# Reshaping a minibinder's interface with an XkdF-like protein

The starting design is a 72-residue minibinder that lays its first helix across a patch of strands and loops on its target, an XkdF-like putative serine protease domain-containing protein from Campylobacter.

Target sequence: MASKLENLEVSCISLVKSGANKKSIIYKSNSSANIQKEIKIAKSSDEGVIYAVVYSPDEIDTQGEFADANTIKKAAYGFMKSGFTKNVDKEHDFKSVDAFIAESWLIRKGDPLFPNEKEGSWAVGIKLESEELKAAVKSGEIAGISMAGLANK

Starting binder: GKPSSMDVKVKDGKLIVILKDDKGNKTILEFDYDPKKDNDLLMGIQFIALMVKHRLITVDEAKKEIIKLKNQ

This is the structural model for those sequences.
């Protein structure tokens, strides 16, 4: 049974290995959930920027959860407004790595990076500041991103 | 009563956390902050602030979690 997320707030973007399932720290609540979602890195650039879709509207994720486009829009705006752009870790360990969110946008029809993604999907460009991270992405050791945050169900 | 809140800011080399409970009591936690080494602390404190905002934890619980995080 799929659960709709409300009031999603994302505080951290994590670089993850393919198939990684490390969880963030969760505190119990009747109305909130910690959200982790693995998303493949779709594209990279010579400048050391990787591009990925963080969340797509109305798609059931591996946790059996989904969010509508307005919820995703508010999460994307809130992430940038709250100044979380340096909150990039690896494997959800809450240890920041040398990277930051350089680009954040909502996909519209005909997006040149993601032409086949749903309108209202949240995409990011992550600038990698270390040669270790760049090599890990190039080798496939880091193959996706994940988000950590809270929502109501 | 006033709604509880947790505000986090970095100013003049300090990480400042302002906690206000629902009775108007105010607690200020202040830590030295070096952006080269203390970003993990800031990131964790910002997540704790989300937990307070979503009412998953109280201000008193947040204070305890911040102290645990600092002492790691």
């Amino acid at each position: 049974m799929a659960s709709k997320l409300e009031n999603l707030e994302v505080s951290c973007i994590s670089l993850v290995k393919s198939g990684a399932n490390k969880k963030s720290i969760i505190y119990k609540s009747n109305s909130s959930a910690n959200i982790q979602k693995e998303i493949k890195i779709a594209k990279s650039s010579d400048e050391g920027v990787i591009y990925a879709v963080v969340y797509s509207p109305d798609e059931i994720d591996t946790q059996g959860e989904f969010a509508d486009a307005n919820t995703i829009k508010k999460a994307a705006y809130g992430f940038m407004k709250s100044g979380f752009t340096k909150n990039v870790d690896k494997e959800h360990d809450f240890k920041s790595v040398d990277a930051f969110i350089a680009e954040s946008w909502l996909i519209r029809k005909g997006d040149p990076l993601f032409p086949n993604e749903k309108e209202g999907s949240w995409a990011v460009g992550i600038k990698l500041e270390s040669e270790e991270l760049k090599a890990a992405v190039k080798s496939g050791e880091i193959a996706g991103i994940s988000m950590a945050g809270l929502a109501n169900k | 009563g006033k709604p509880s809140s947790m505000d986090v800011k970095v100013k003049d080399g300090k990480l400042i956390v302002i906690l206000k409970d629902d009775k108007g009591n105010k607690t200020i936690l202040e830590f030295d902050y070096d952006p080269k080494k203390d970003n993990d602390l800031l990131m964790g404190i910002q997540f704790i602030a989300l937990m307070v905002k979503h009412r998953l934890i109280t201000v008193d619980e947040a204070k305890k979690e911040i102290i645990k995080l600092k002492n790691q």

At one end of the helix, the binder's Asn39 and Asp40 hydrogen-bond to Ser96 in a target loop. In the middle, the binder's Met43, Gln46 and Phe47 cover a surface that includes the target's Phe84, Asn87 and Phe94. Farther along, the binder's Leu50, Met51, Lys53 and His54 gather around the target's Glu9 and Leu150, joined by Leu56 from the following binder loop.

All structures and outcomes here are computed rather than measured, with each effect judged by comparing how a structure prediction model rates the interfaces. Each mutant is made from, and compared with, the best design so far, called the baseline. Substitutions always refer to the binder.

## Asp40Ser

Asp40Ser comes out ahead in the prediction. The aspartate rests against target Lys95 and hydrogen-bonds to the side chain and backbone of target Ser96. Serine keeps those bonds and adds one through its own backbone. Elsewhere, binder Asn39 gains hydrogen bonds to target Asn87 and Ser96, and binder Phe47 reaches target Tyr27. A smaller polar residue may let the helix settle closer to the loop. Ser40 joins the baseline.

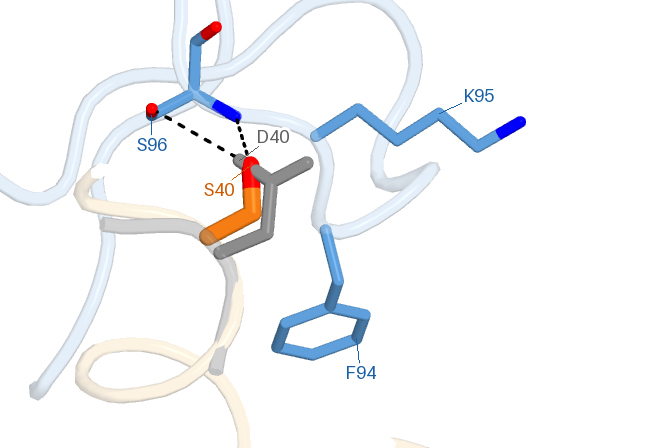
Asp40Ser beside target Phe94, Lys95 and Ser96, with the old side chain in gray, the new one in orange and target residues in blue. Here and below, any dashes link polar atoms that lie close in one sampled model; the description keeps to bonds found in a majority of the models.

## Phe47Asp

Predicted affinity falls sharply with Phe47Asp. The phenylalanine lies against the target's Tyr27, Phe94, Ala148, Gly149 and Leu150, whereas the mutant cannot be placed reliably. A short, charged side chain probably makes a poor cover for this largely nonpolar patch, so Phe47 stays.

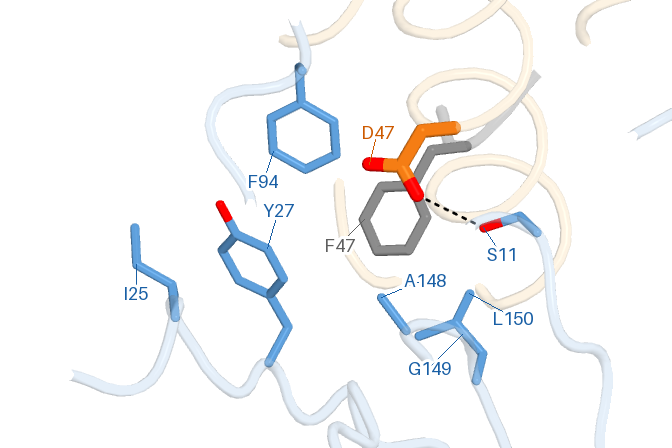
Phe47Asp with target Tyr27, Phe94, Ala148, Gly149 and Leu150.

## Gln46Phe

The Gln46Phe mutant is expected to be a far weaker binder. Glutamine both touches target Phe84 and hydrogen-bonds to target Asn87. An aromatic ring might seem a natural partner for Phe84, but no dependable binding arrangement emerges. The missing amide, the added bulk or both could be responsible.

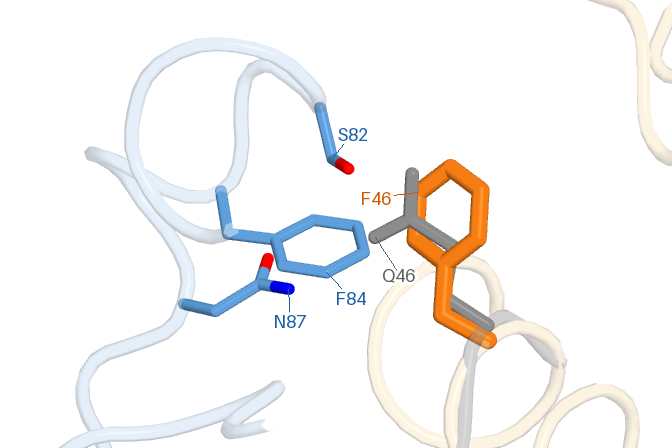
Gln46Phe near target Ser82, Phe84 and Asn87.

## Phe47Tyr and Leu50Ile

Together, Phe47Tyr and Leu50Ile underperform in silico. Tyrosine keeps the contacts with target Phe94, Ala148 and Gly149 and adds a hydrogen bond to target Asn34, but loses Tyr27 and Leu150. Isoleucine holds on to target Glu9 and Leu150 while trading Ser11 for Gly149. Even conservative changes seem to disturb the fit, though neither can be blamed individually. Both are dropped.

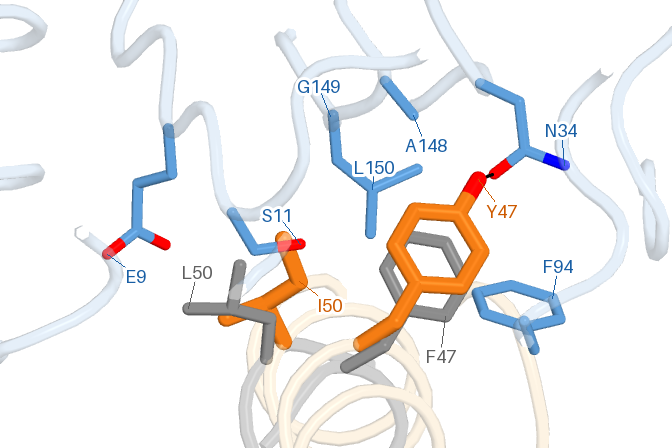
Phe47Tyr and Leu50Ile among target Glu9, Ser11, Asn34, Phe94 and Leu150.

## Lys53Asn

With Lys53Asn, predicted affinity falls. Lysine lies against target Glu9 and forms a salt bridge with it, while the shorter, neutral asparagine finds no lasting partner. Binder Phe47 also loses touch with target Leu150. Reach and positive charge both appear useful here, and the baseline keeps its lysine.

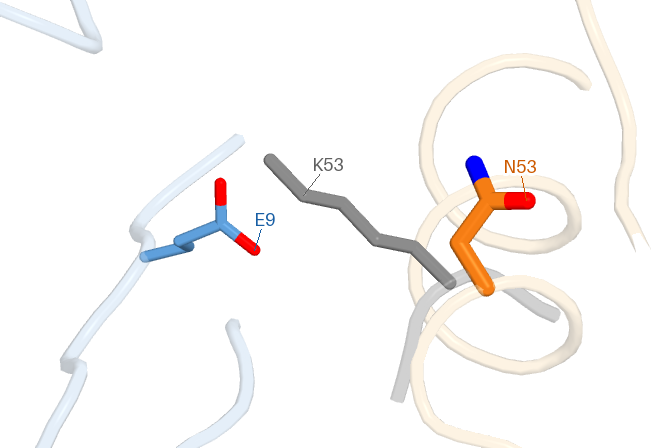
Lys53Asn and target Glu9.

## Ser40Gln

Ser40Gln comes out far behind in the prediction. Serine hydrogen-bonds to both the backbone and the side chain of target Ser96, but with glutamine the binder has no convincing position on the target. Glutamine can form hydrogen bonds too, so its extra length is the likelier problem.

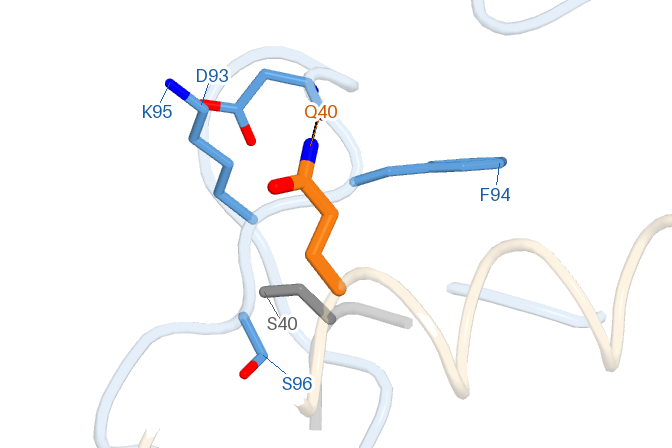
Ser40Gln alongside target Asp93, Phe94, Lys95 and Ser96.

## Leu50Ala

Leu50Ala brings a large drop in predicted affinity. Leucine spans the target's Glu9, Ser11 and Leu150, whereas alanine only grazes Leu150. Binder Phe47, one helical turn away, also loses its contacts with target Tyr27 and Ala148. This suggests that leucine both fills space and helps seat its neighbor, and it remains in the baseline.

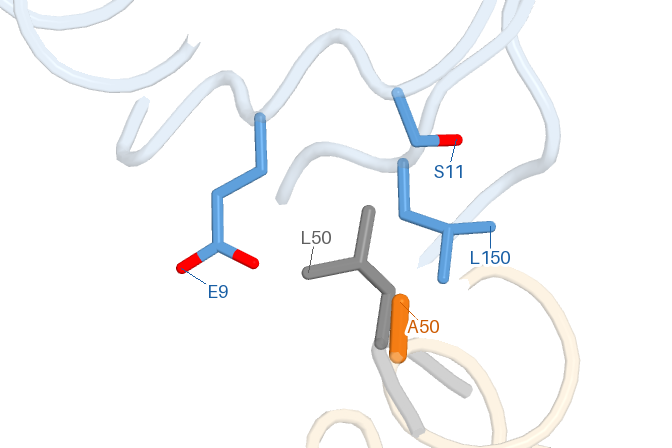
Leu50Ala facing target Glu9, Ser11 and Leu150.

## Ser40Trp

The Ser40Trp mutant underperforms badly in silico. In place of serine's hydrogen-bonded fit against target Ser96, there is no trustworthy model of the complex. Tryptophan's double ring is probably too large for a spot where the helix runs so close to the target's backbone.

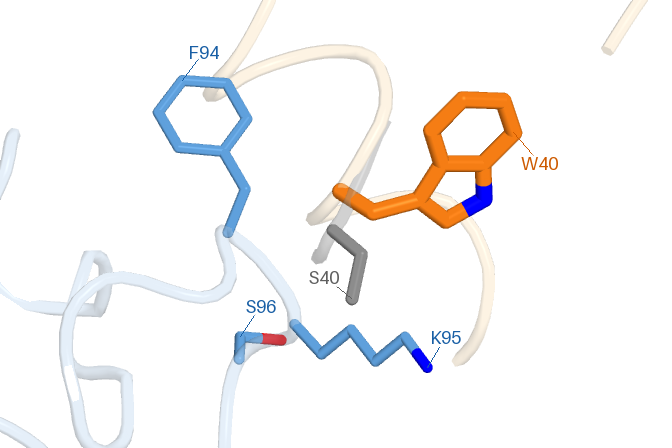
Ser40Trp next to target Phe94, Lys95 and Ser96.

## Leu50Trp

A much weaker binder is expected from Leu50Trp. Leucine fits against target Glu9, Ser11 and Leu150, while the tryptophan mutant's placement is too uncertain to assign contacts. Taken with the alanine result, this points to a space that needs filling but has limited room.

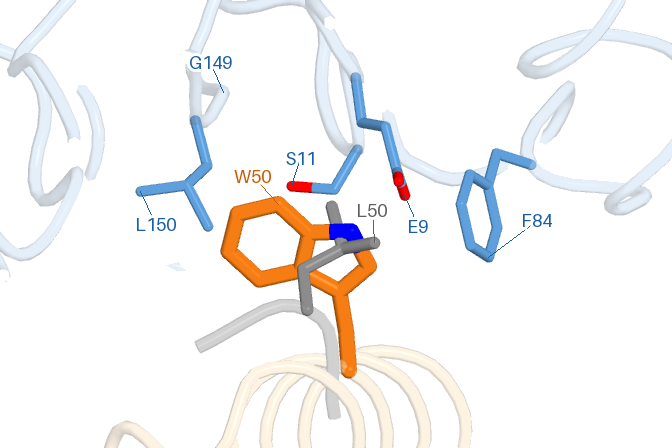
Leu50Trp with target Glu9, Ser11, Phe84, Gly149 and Leu150.

## Leu50Arg

Leu50Arg lands far behind the baseline in the prediction. Because leucine touches target Glu9, a positive charge could in principle make a salt bridge there, yet no reliable complex results. Arginine may be too long and too polar to replace leucine against target Leu150, and Glu9 already has a partner in binder Lys53.

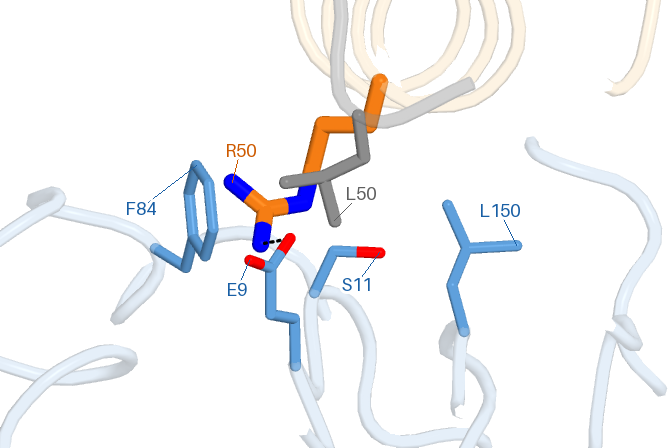
Leu50Arg near target Glu9, Ser11, Phe84 and Leu150.

## Leu50Glu and Leu56Phe

When Leu50Glu is paired with Leu56Phe, predicted affinity falls steeply. In the baseline, both leucines touch target Leu150, and binder Leu56 also meets target Tyr27. The mutant has no well-defined binding mode. Placing a negative charge beside target Glu9 is a plausible cause, but the larger ring at binder position 56 may contribute as well. Neither substitution is kept.

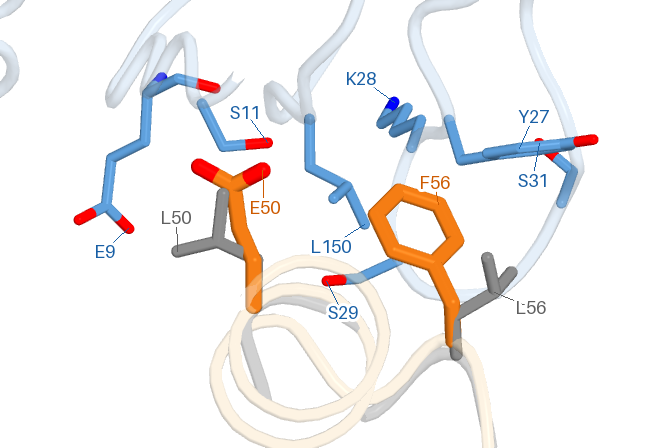
Leu50Glu and Leu56Phe laid onto the baseline's pose, with target Glu9, Ser11, Tyr27 and Leu150.

## Ser40Gly

Ser40Gly is expected to give a weaker binder. Glycine loses serine's hydrogen bonds to target Ser96 and merely brushes target Phe94 and Lys95. Next door, binder Asn39 gains a hydrogen bond to target Lys95 but gives up those to Lys86, Asn87 and Ser96. Small size alone is apparently not enough: the hydroxyl seems to matter, and glycine's flexibility may also loosen the helix.

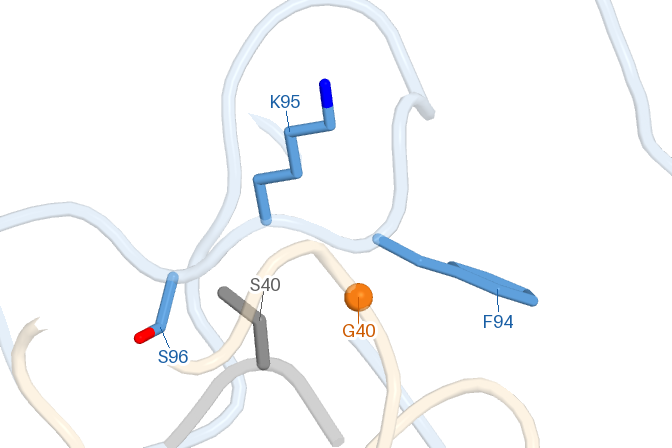
Ser40Gly beside target Phe94, Lys95 and Ser96.

## Ser40Leu

In silico, Ser40Leu underperforms by a wide margin. Leucine's side chain cannot reproduce serine's hydrogen bonding to target Ser96, and the mutant is not docked with any certainty. The variants at this position together suggest a need for something both small and polar, and Ser40 stays.

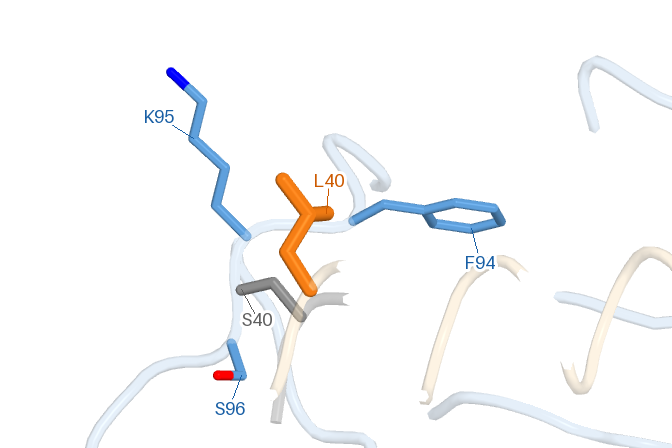
Ser40Leu with target Phe94, Lys95 and Ser96.

## Met43Lys and Met51Ile

The mutant carrying Met43Lys and Met51Ile comes out far behind in the prediction. Binder Met43 nestles among the target's Cys12, Asn87, Asp89, Phe94, Lys95 and Ser96, and binder Met51 leans on target Leu150. With both replaced, no credible pose remains. Burying a lysine's charge could be costly even near Asp89, although the isoleucine's share cannot be separated out. Both methionines are retained.

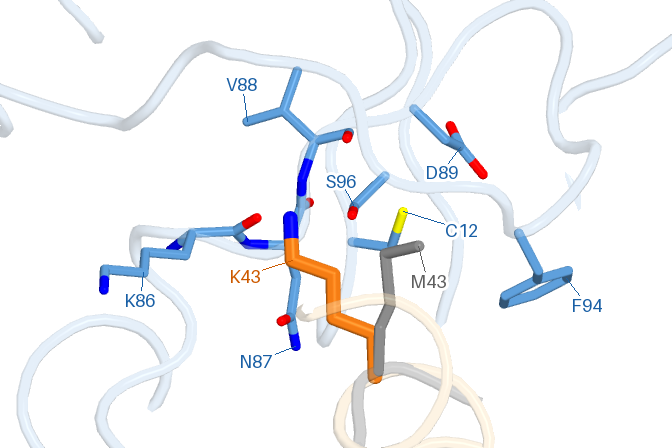
Met43Lys laid onto the baseline's pose, among target Cys12, Asn87, Asp89, Phe94 and Ser96.

## Leu56Ala

Predicted affinity rises with Leu56Ala. From its loop just past the helix, the leucine touches target Tyr27 and Leu150, whereas alanine makes only a glancing contact with Leu150. Nothing new forms, so the contacts do not explain the gain. Ala56 is carried forward alongside Ser40.

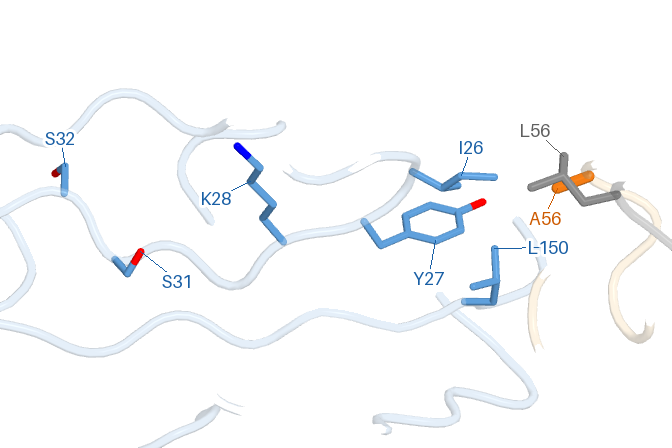
Leu56Ala near target Ile26, Tyr27, Lys28, Ser32 and Leu150.

## Phe47Lys

The Phe47Lys mutant is expected to bind much more weakly. In the current baseline, the ring covers target Phe94, Ala148, Gly149 and Leu150, and lysine keeps only Phe94. With charges of either sign faring poorly, this patch appears to call for a broad nonpolar surface. The baseline is unchanged.

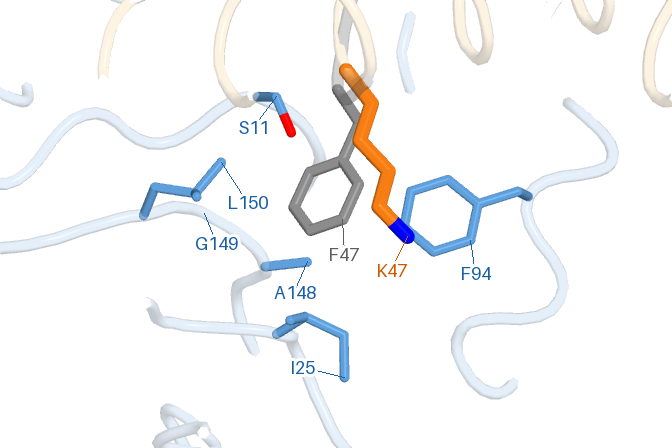
Phe47Lys facing target Phe94, Ala148, Gly149 and Leu150.

## Asp22Glu

Asp22Glu comes out about level with the baseline in the prediction. This position lies in a binder loop, and neither acid makes a persistent contact with the target. Binder Ser40 picks up a contact with target Lys95, as does binder Met51 with target Tyr27, without evident benefit. A similar side chain away from the interface plausibly matters little, and Asp22 stays.

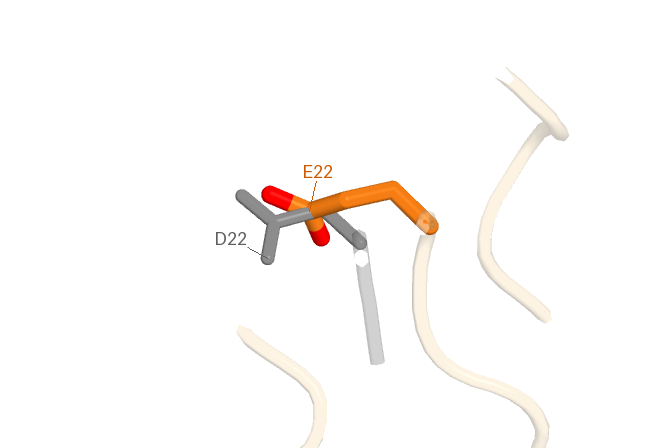
Asp22Glu, with no target residue close enough to be drawn.

## Asn39Gln and His54Tyr

Combined, Asn39Gln and His54Tyr outperform the baseline in silico. At one end of the helix, binder Asn39 hydrogen-bonds to the backbone of target Lys86 and touches target Ser96. Glutamine rests against both and hydrogen-bonds to target Asn87 instead.

At the other end, binder His54 hydrogen-bonds to target Glu9 and touches target Leu150. Tyrosine preserves these interactions, adds a hydrogen bond to the backbone of target Asn7, and spreads against the target's Asn7, Glu9, Ala151 and Asn152. That wider footprint is an appealing explanation, but neither substitution is tested alone, so the credit belongs to the pair. Both are kept.

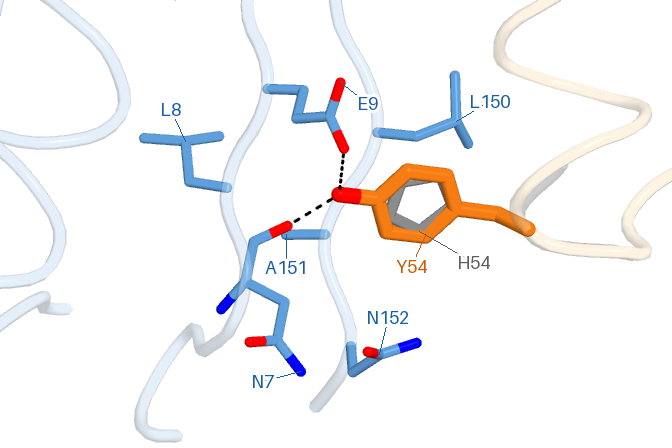
His54Tyr among target Asn7, Leu8, Glu9, Leu150, Ala151 and Asn152.

## The resulting design

The best design overall carries Asn39Gln, Asp40Ser, His54Tyr and Leu56Ala. It is expected to be a far stronger binder than the starting design, and its interface is predicted with confidence.

Final binder: GKPSSMDVKVKDGKLIVILKDDKGNKTILEFDYDPKKDQSLLMGIQFIALMVKYRAITVDEAKKEIIKLKNQ

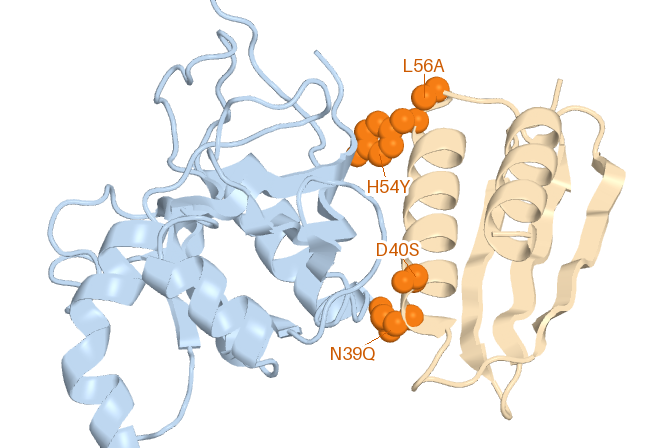
The whole final complex, with the target in pale blue, the binder in pale orange and the side chains that differ from the start as orange spheres.

## What this target wants from a binder

The predictions favor a helix with a closely fitted nonpolar center. Binder Phe47 supplies an aromatic face for the target's Phe94 and the strand from Ala148 to Leu150, and binder Leu50 supplies a medium-sized hydrophobic side chain between target Glu9 and Leu150. The binder's Met43 and Met51 extend this surface, though they are only tested together.

Around that center, the predictions favor polar groups with suitable reach: a small serine at binder position 40 for target Ser96, glutamine at 46 for target Phe84 and Asn87, and a long, positive lysine at 53 for target Glu9. Binder Gln39 and Tyr54 are favored as a pair at opposite ends of the interface, and alanine is preferred to leucine at 56.

The changes to avoid, according to the predictions, are a charge at binder position 47, a much smaller, much larger or charged residue at 50, a bulky residue or glycine at 40, phenylalanine at 46, and loss of the salt bridge at 53.